# Designing a minibinder for ribosomal protein S18-alanine N-acetyltransferase

The target is a bacterial ribosomal protein S18-alanine N-acetyltransferase.

Target sequence: MTSIINVTPQNQDVHLDRILTIETLSFTSPWSPNAFAEEVRNPISRLWVLVVNKALMGYICFWMFDTEIQVLNIAVHPKARGRGFAEHLLAKMIESGMSKGIHQVWLEVRLSNLAAQGLYRKLGFEEVGRRPRYYKDTNEDAIVMSLTLSEGIIQRRVAN

Starting binder: MDFFEDLSEEELAEALKALQEAFREYFKERYGQETFTISTLFMMDPDEEKDLKKEIKEILEKKDNENAIKLLYEILSAIRRHRR

The predicted pose of the binder on its target:
């Protein structure tokens, strides 16, 4: 059974430890527990977890503000990668955004992260810029990618 | 943010709408855009962020909207955490 659960102040204690485990396994500069808690309280922020057969497989954190989405964080447990879970989280976020009048989705990705870049391009994201030395741990540039949403983009991709 | 827990749904929605309108006003004046561009907030250097904060705060003060001013500060604080 696969579900996406919105993390709230009331249920965050159920999910936070598993989120932090994945976060620490996924990033050299992981978010702190407090950073996740602050996003859970932030009214423009959404923190979603993907649960498969009661196991938390991944999460996405994003802002919805005005007509735009900014992805802040996304991760899938290393042992669960390659099974379409990150794509599922992103597709559900895009679907939610379209239903709420979102016109543009933004994200940053490491220049070296070719797998993530490939996934984002598959979903229709395009490179629109770069941020020099954005990632403090490696001084690596970020690629800024953007997806323009219109009434049909997600429908065509989902139907195929 | 304890104060968001004390707000009605209507008060929170009003604060969010006021903040959105203030950002649109700032971006229209500064960049000639009709809409807010969230990615710009992540590109700002410290001096640009200081100017944006001052100008948005002034817009919101003229409208006497303290809840929107607090929301502005929370958003900017969150950007600093995630940018670095």
């Amino acid at each position: 059974m696969t579900s996406i659960i919105n993390v709230t102040p009331q249920n965050q204690d159920v999910h936070l430890d598993r989120i932090l485990t994945i976060e620490t396994l996924s990033f050299t500069s992981p978010w702190s527990p407090n950073a996740f808690a602050e996003e859970v309280r932030n009214p423009i922020s959404r923190l979603w977890v993907l649960v498969v057969n009661k196991a938390l497989m991944g999460y996405i954190c994003f802002w919805m503000f005005d007509t735009e989405i900014q992805v802040l964080n996304i991760a899938v447990h290393p042992k669960a990668r390659g099974r379409g879970f990150a794509e599922h989280l992103l597709a559900k976020m895009i679907e939610s955004g379209m239903s709420k009048g979102i016109h543009q989705v933004w994200l940053e990705v490491r220049l070296s992260n070719l797998a993530a870049q490939g996934l984002y391009r598959k979903l229709g994201f395009e490179e629109v810029g770069r941020r020099p030395r954005y990632y403090k741990d490696t001084n690596e540039d970020a690629i800024v990618m953007s997806l323009t949403l219109s009434e049909g983009i997600i429908q065509r991709r989902v139907a195929n | 943010m304890d104060f968001f827990e004390d707000l009605s749904e209507e008060e929170l929605a009003e604060a969010l709408k006021a903040l959105q309108e203030a950002f649109r006003e700032y971006f229209k004046e500064r960049y000639g855009q009709e809409t807010f561009t969230i990615s710009t907030l992540f590109m700002m250097d410290p001096d640009e962020e200081k100017d944006l904060k001052k100008e948005i705060k002034e817009i919101l003060e003229k409208k006497d909207n303290e809840n929107a001013i607090k929301l502005l500060y929370e958003i900017l604080s969150a950007i600093r955490r995630h940018r670095r």

All structures and binding outcomes here are computed predictions, not experimental measurements.

## Step 1: F42L + R81S

The binder is changed by F42L + R81S, and predicted binding is impaired. Phe42, in binder helix 2, packs against target Trp63, Gln70 and Leu72, and its backbone hydrogen-bonds to target Arg131. The smaller leucine keeps only Gln70. In binder helix 4, serine replaces Arg81's salt bridges to target Glu38 and Glu39 with a hydrogen bond to Glu38. Either loss could be responsible.

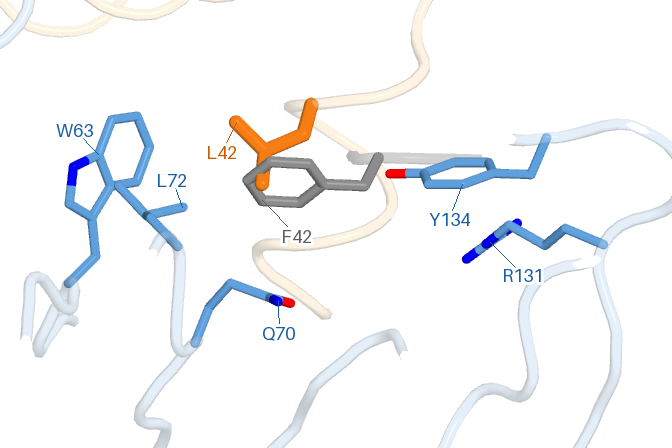
F42L near target Trp63, Gln70 and Leu72, with the old side chain gray, the new one orange and target residues blue. Throughout, dashed lines are the polar contacts of just the one model drawn; only those that persist from model to model count as bonds in the text.

## Step 2: T37Q + F42N + I79V

The T37Q + F42N + I79V mutant is classed as reducing predicted affinity. Binder Asn42 hydrogen-bonds to target Gln70 but gives up the ring's packing. Binder loop residue 37 leaves target Trp106, while binder Val79 still reaches target Trp63. A polar contact may be poor compensation for lost hydrophobic surface.

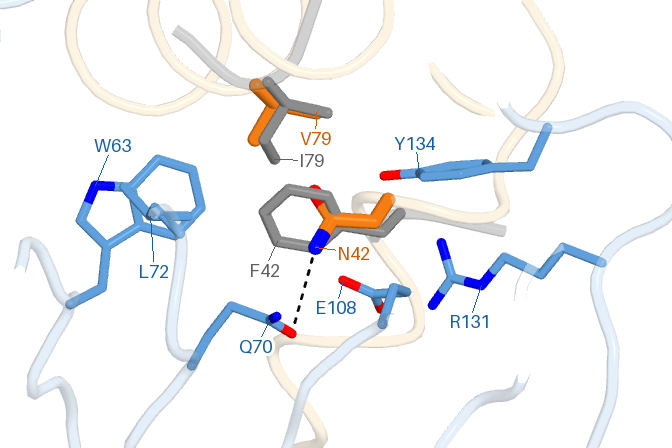
F42N and I79V with target Trp63, Gln70 and Leu72.

## Step 3: S39I

S39I looks like a wash in the prediction. Ser39, in binder helix 2, rests on target Trp106, and isoleucine extends the contact to target Val144. The nonpolar side chain suits these neighbours, but an added contact need not bring a gain.

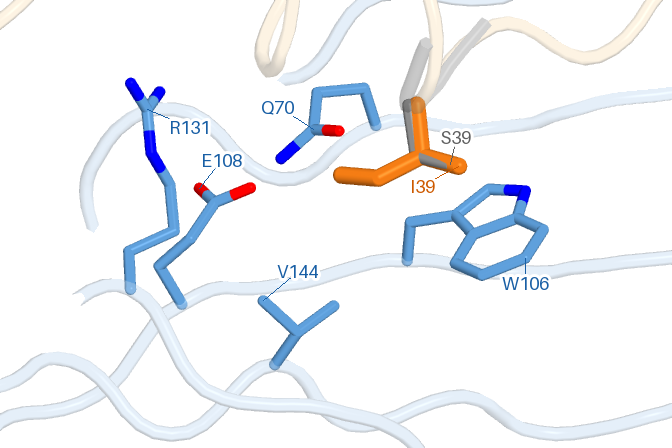
S39I beside target Trp106 and Val144.

## Step 4: I38F + R84Q

Here I38F + R84Q is examined, and modelled binding is about unchanged. Binder Ile38 packs against target Trp63, Glu68, Gln70 and Trp106. Phenylalanine keeps the backbone hydrogen bond to Glu68 and trades Trp106 for target Ile44, Phe65 and Ile69. Binder residue 84 loses only a marginal contact. Gains plausibly offset losses, which include binder Phe42's packing on target Leu72.

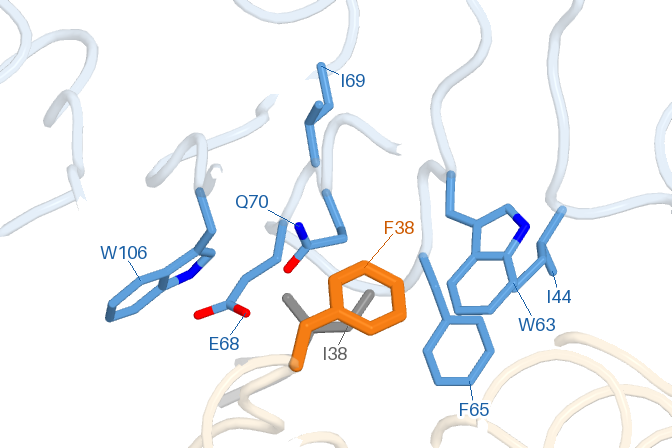
I38F among target Ile44, Trp63, Phe65, Glu68 and Trp106.

## Step 5: Q20L + S39I

Built from the running best, the Q20L + S39I variant is predicted to bind far more weakly. No reliable binding arrangement emerges. Since S39I alone is neutral, suspicion falls on Q20L or the combination. Gln20, in binder helix 1, lies against target Phe65 and Asp66, and leucine may suit that charged neighbour poorly.

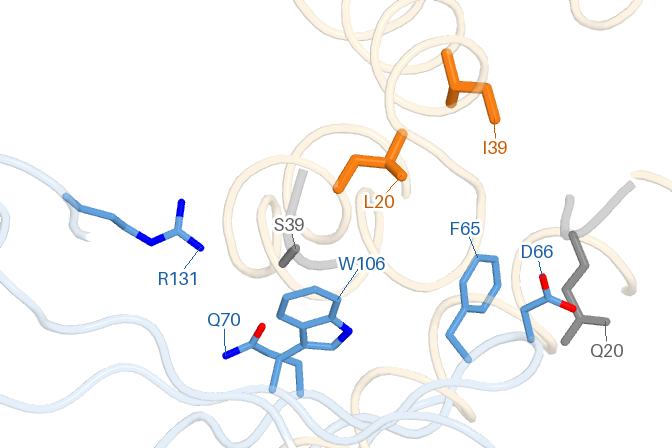
S39I and Q20L laid onto the earlier pose, with target Phe65, Asp66 and Trp106.

## Step 6: R83N

The predicted binding call for R83N is a gain. Arg83, at the end of binder helix 4, only grazes target Tyr134, whereas the shorter, neutral asparagine hydrogen-bonds to it. That bond is the likely reason, and R83N enters the running best.

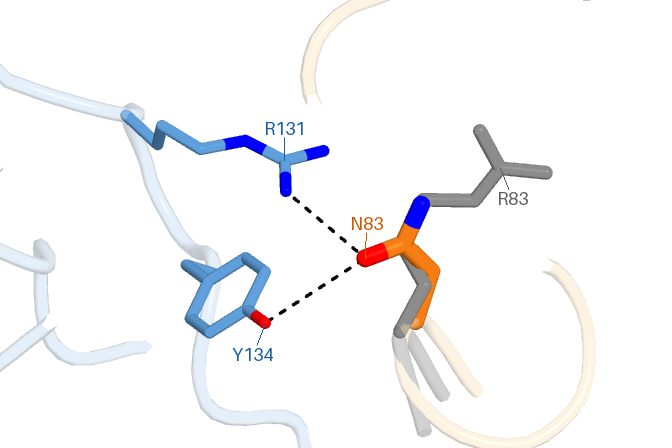
R83N near target Arg131 and Tyr134.

## Step 7: L12R + L16W

Changing binder helix 1 by L12R + L16W severely impairs predicted binding. Arg12 still touches target Pro43, but brings charge to a nonpolar contact. Binder Trp16 packs on target Pro43 and Ile44, where leucine made little contact, while binder Leu19 loses target Phe65. The bulky ring may disturb how the helix sits.

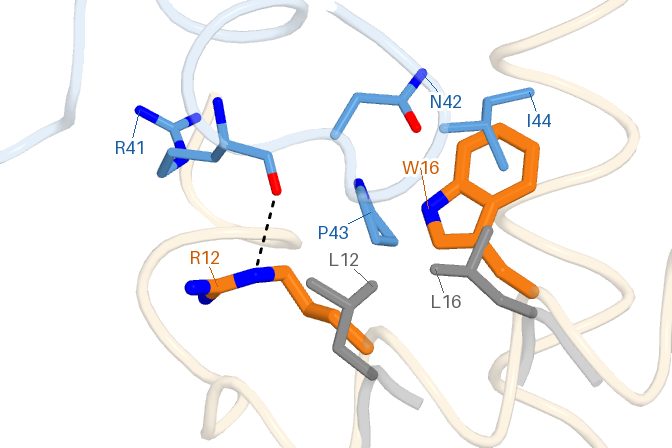
L16W and L12R near target Pro43 and Ile44, with the old binder laid onto the new pose.

## Step 8: L19S + T37I

The L19S + T37I mutant is classed as neutral for predicted affinity. Binder Ser19 largely gives up leucine's packing on target Phe65. Binder residue 37 moves from target Trp106 to Phe65 and Asp66, and its backbone hydrogen-bonds to target Glu68. The pose shifts, and binder Phe36 loses its contacts, so the interface seems rearranged without being strengthened.

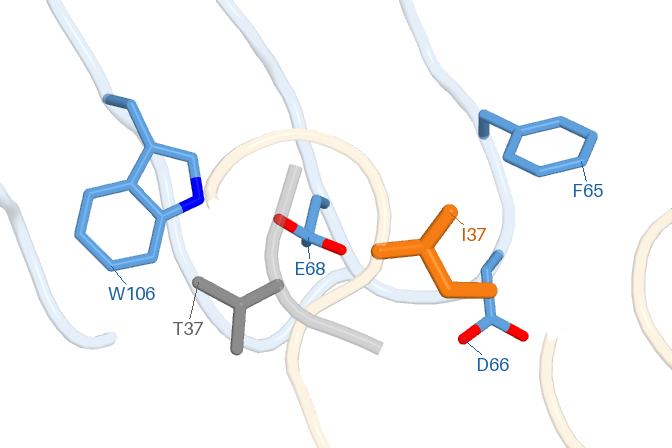
T37I with target Phe65, Asp66, Glu68 and Trp106.

## Step 9: L12F + F36M

L12F + F36M looks like a setback for predicted binding. Binder residue 12 still packs on target Pro43, and binder loop residue 36 still packs on target Phe65 and Asp66. Some contacts are even added elsewhere, so the contacts do not explain this result.

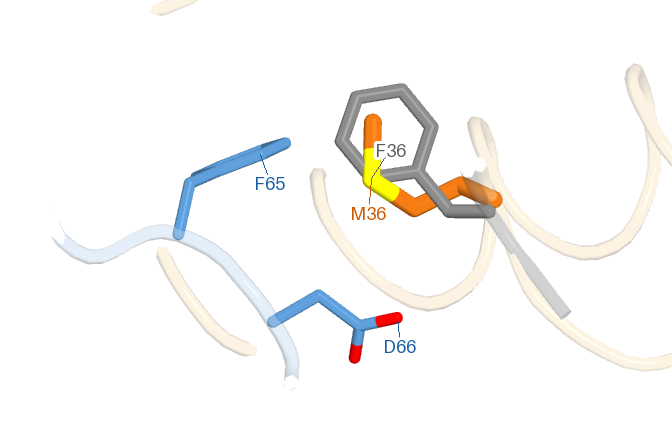
F36M beside target Phe65 and Asp66.

## Step 10: F4L + Q20Y + N83I

Next comes F4L + Q20Y + N83I, which greatly diminishes modelled binding. Binder residues 4 and 20 keep their partners, but Ile83 can only pack on target Tyr134, forfeiting asparagine's hydrogen bond. Binder Arg24 also loses its salt bridge to target Asp66. These polar losses may matter, though no substitution is isolated.

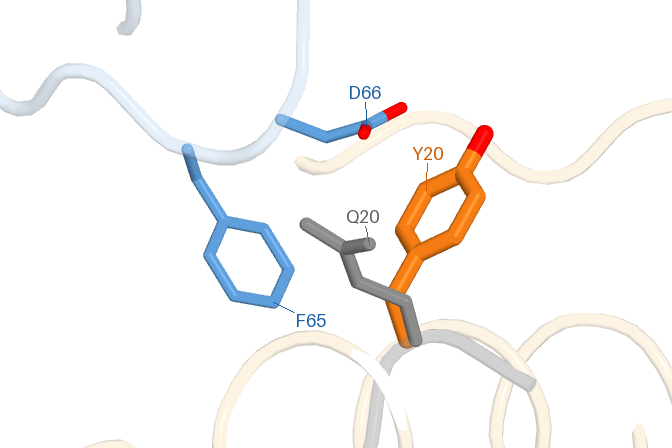
Q20Y near target Phe65 and Asp66, with the old binder laid onto the new pose.

## Step 11: S39I + E74L

The S39I + E74L variant is predicted to bind more strongly than the running best. Binder Ile39 again spans target Trp106 and Val144. In binder helix 4, Glu74 has no persistent contact, whereas leucine packs on target Asn42. Binder His82 loses contacts with target Trp31 and Glu39. The earlier neutrality of S39I points to E74L or the pairing, and both are carried forward.

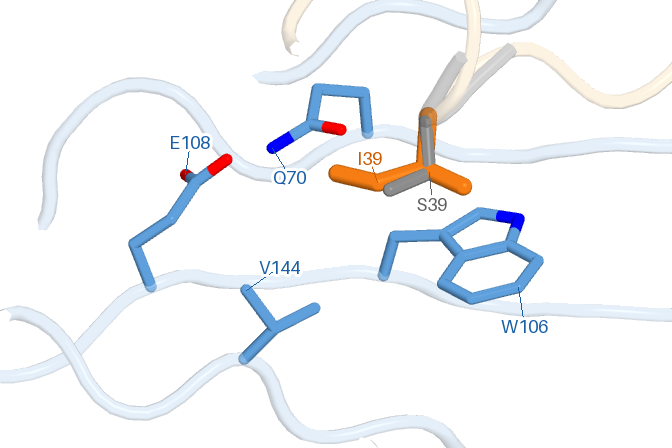
S39I with target Gln70, Trp106 and Val144.

## Step 12: M1A + F42Y + R81V

For M1A + F42Y + R81V, the predicted call is a large loss. Binder Met1 has little contact to lose. Binder Tyr42 keeps target Leu72 but loses Trp63, Gln70 and the backbone bond to Arg131, perhaps because its hydroxyl fits poorly. Binder Val81 retains target Ala35 but cannot form salt bridges to Glu38 and Glu39. As in step 1, the costs at positions 42 and 81 cannot be separated.

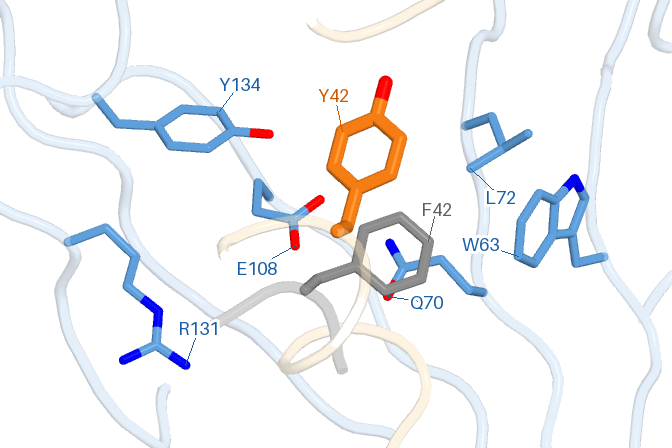
F42Y among target Trp63, Gln70, Leu72 and Arg131.

## Step 13: L16F + R81K

With L16F + R81K, predicted binding is sharply impaired. Binder Lys81 keeps the salt bridge to target Glu38 but loses Glu39 and Ala35. Arginine's broad guanidinium group is probably better at engaging both glutamates. Binder Phe16 gains packing on target Pro43, Ile44 and Phe65, yet as in step 7, its bulk could also be at fault.

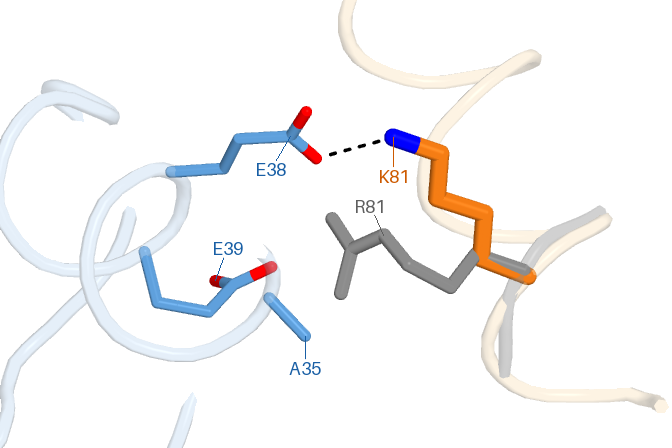
R81K facing target Ala35, Glu38 and Glu39.

## Step 14: F36D

The F36D mutant is classed as lowering predicted affinity. The binder loses an aromatic contact with target Phe65 and Asp66. The aspartate instead lies against target Trp106 and Glu68, whose negative charge probably repels it. Binder Ile38 and Ile39 also lose some packing.

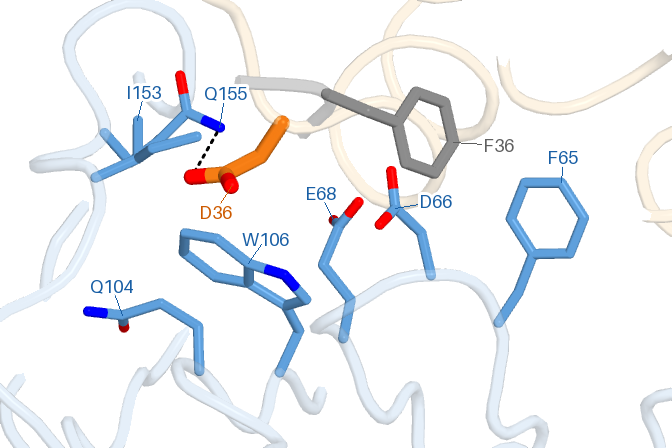
F36D near target Phe65, Asp66, Glu68 and Trp106.

## Step 15: I38E

I38E looks like a major setback in the prediction. The model cannot place this binder with confidence. Isoleucine sits between target Trp63 and Trp106, next to Glu68, so glutamate would presumably bury a charge beside another acid. The tolerance of phenylalanine in step 4 suggests that hydrophobicity matters more here than exact shape.

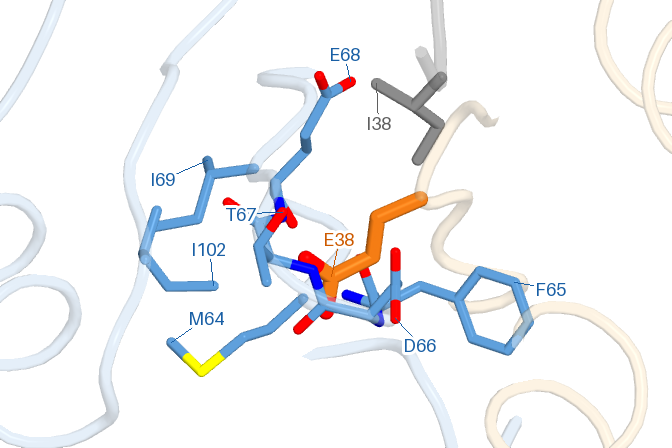
I38E laid onto the earlier pose, near target Phe65, Asp66 and Glu68.

## Step 16: F23P

Here F23P is examined, and computed binding is greatly diminished. Again, no dependable pose is found. Binder Phe23 packs on target Phe65 from within helix 1. Proline removes the aromatic ring and lacks the backbone NH that a helix needs, so it may damage both contact and fold.

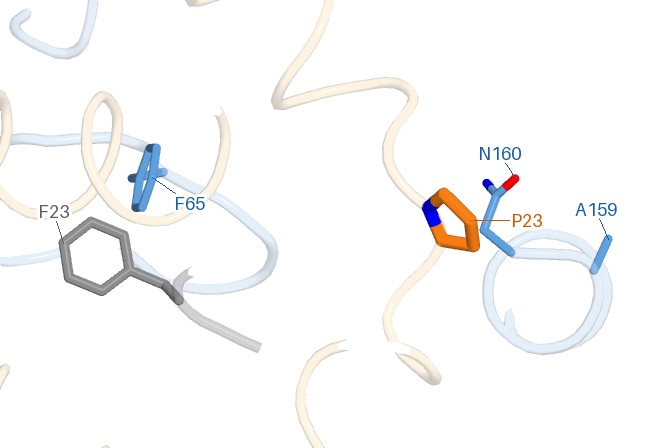
F23P laid onto the earlier pose, near target Phe65.

## Step 17: D2N + F23Y

The D2N + F23Y variant is predicted to bind about as well as the running best. Binder Tyr23 preserves the packing on target Phe65, consistent with an aromatic ring and an intact helix being sufficient. In the binder's N-terminal loop, Asn2 settles against target Arg41, which aspartate only brushed, with no evident benefit.

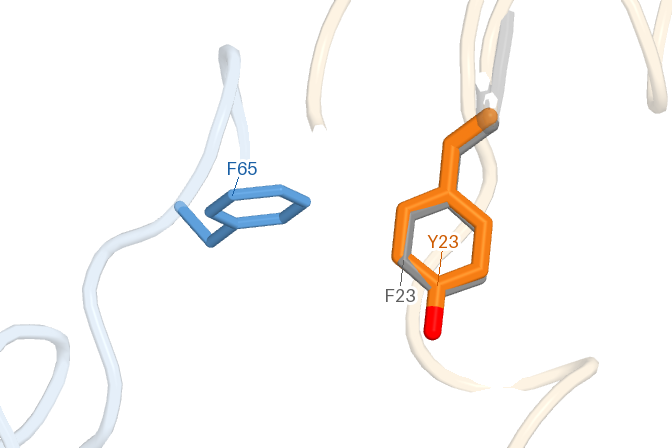
F23Y beside target Phe65.

## Step 18: I59E + A78G + H82F

The predicted call for I59E + A78G + H82F is a gain. Binder residue 59, in helix 3, has no steady target contact in either form. Binder Gly78 largely gives up alanine's packing on target Trp63. Binder Phe82 keeps target Leu72 and trades histidine's hydrogen bond to Tyr134 for packing on Glu108. Binder Leu74 and Ile75 newly reach target Pro43 and Phe65, respectively. Helix 4 may be seated more snugly, but no substitution can take sole credit, and all are carried forward.

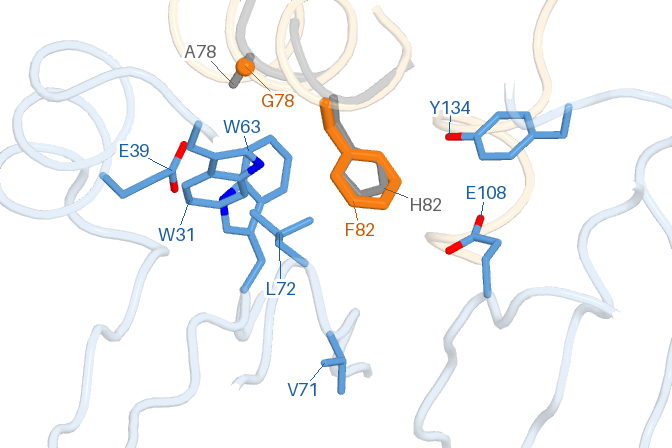
H82F and A78G near target Trp63, Leu72, Glu108 and Tyr134.

## The resulting design

The best design overall carries S39I + I59E + E74L + A78G + H82F + R83N. It is predicted to bind far better than the starting binder, with a confidently modelled interface.

Final binder: MDFFEDLSEEELAEALKALQEAFREYFKERYGQETFTIITLFMMDPDEEKDLKKEIKEELEKKDNENAIKLLYLILSGIRRFNR

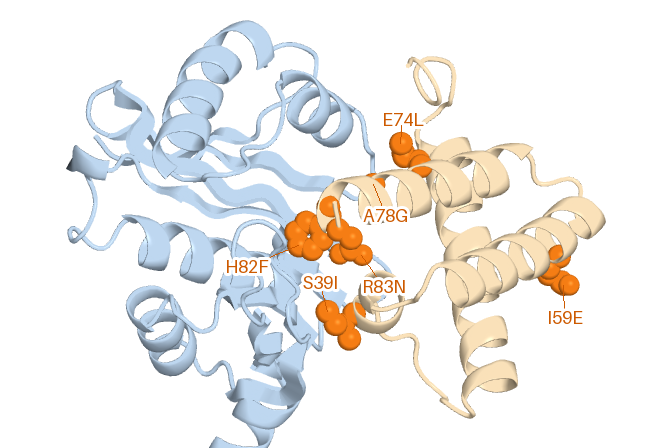
The final complex, with the target pale blue, the binder pale orange and side chains that differ from the start as orange spheres.

## What this target wants

The predictions favor hydrophobic coverage of the target strands bearing Trp63, Phe65, Leu72 and Trp106. On the binder, that means isoleucine or phenylalanine at 38, phenylalanine at 36 and 42, and an aromatic ring at 23. Binder Ile75 and Ile79 add packing on target Trp63, while Leu74 meets the target's Asn42 and Pro43 loop. Binder Ile39 and Phe82 extend the coverage, although both enter the running best only alongside other substitutions.

Around this core, the predictions favor matched polar groups: binder Asn83 for target Tyr134, binder Arg81 for target Glu38 and Glu39, and binder Gln20 and Arg24 near target Asp66. Of these, only Asn83 is tested alone.

The clearest things to avoid in the binder are acidic side chains at 36 or 38, near target Glu68, and proline at 23. Replacing Leu12, Gln20, Phe42 or Arg81, or putting an aromatic ring at 16, also accompanies weaker predicted binding in every variant tried, though always together with other substitutions.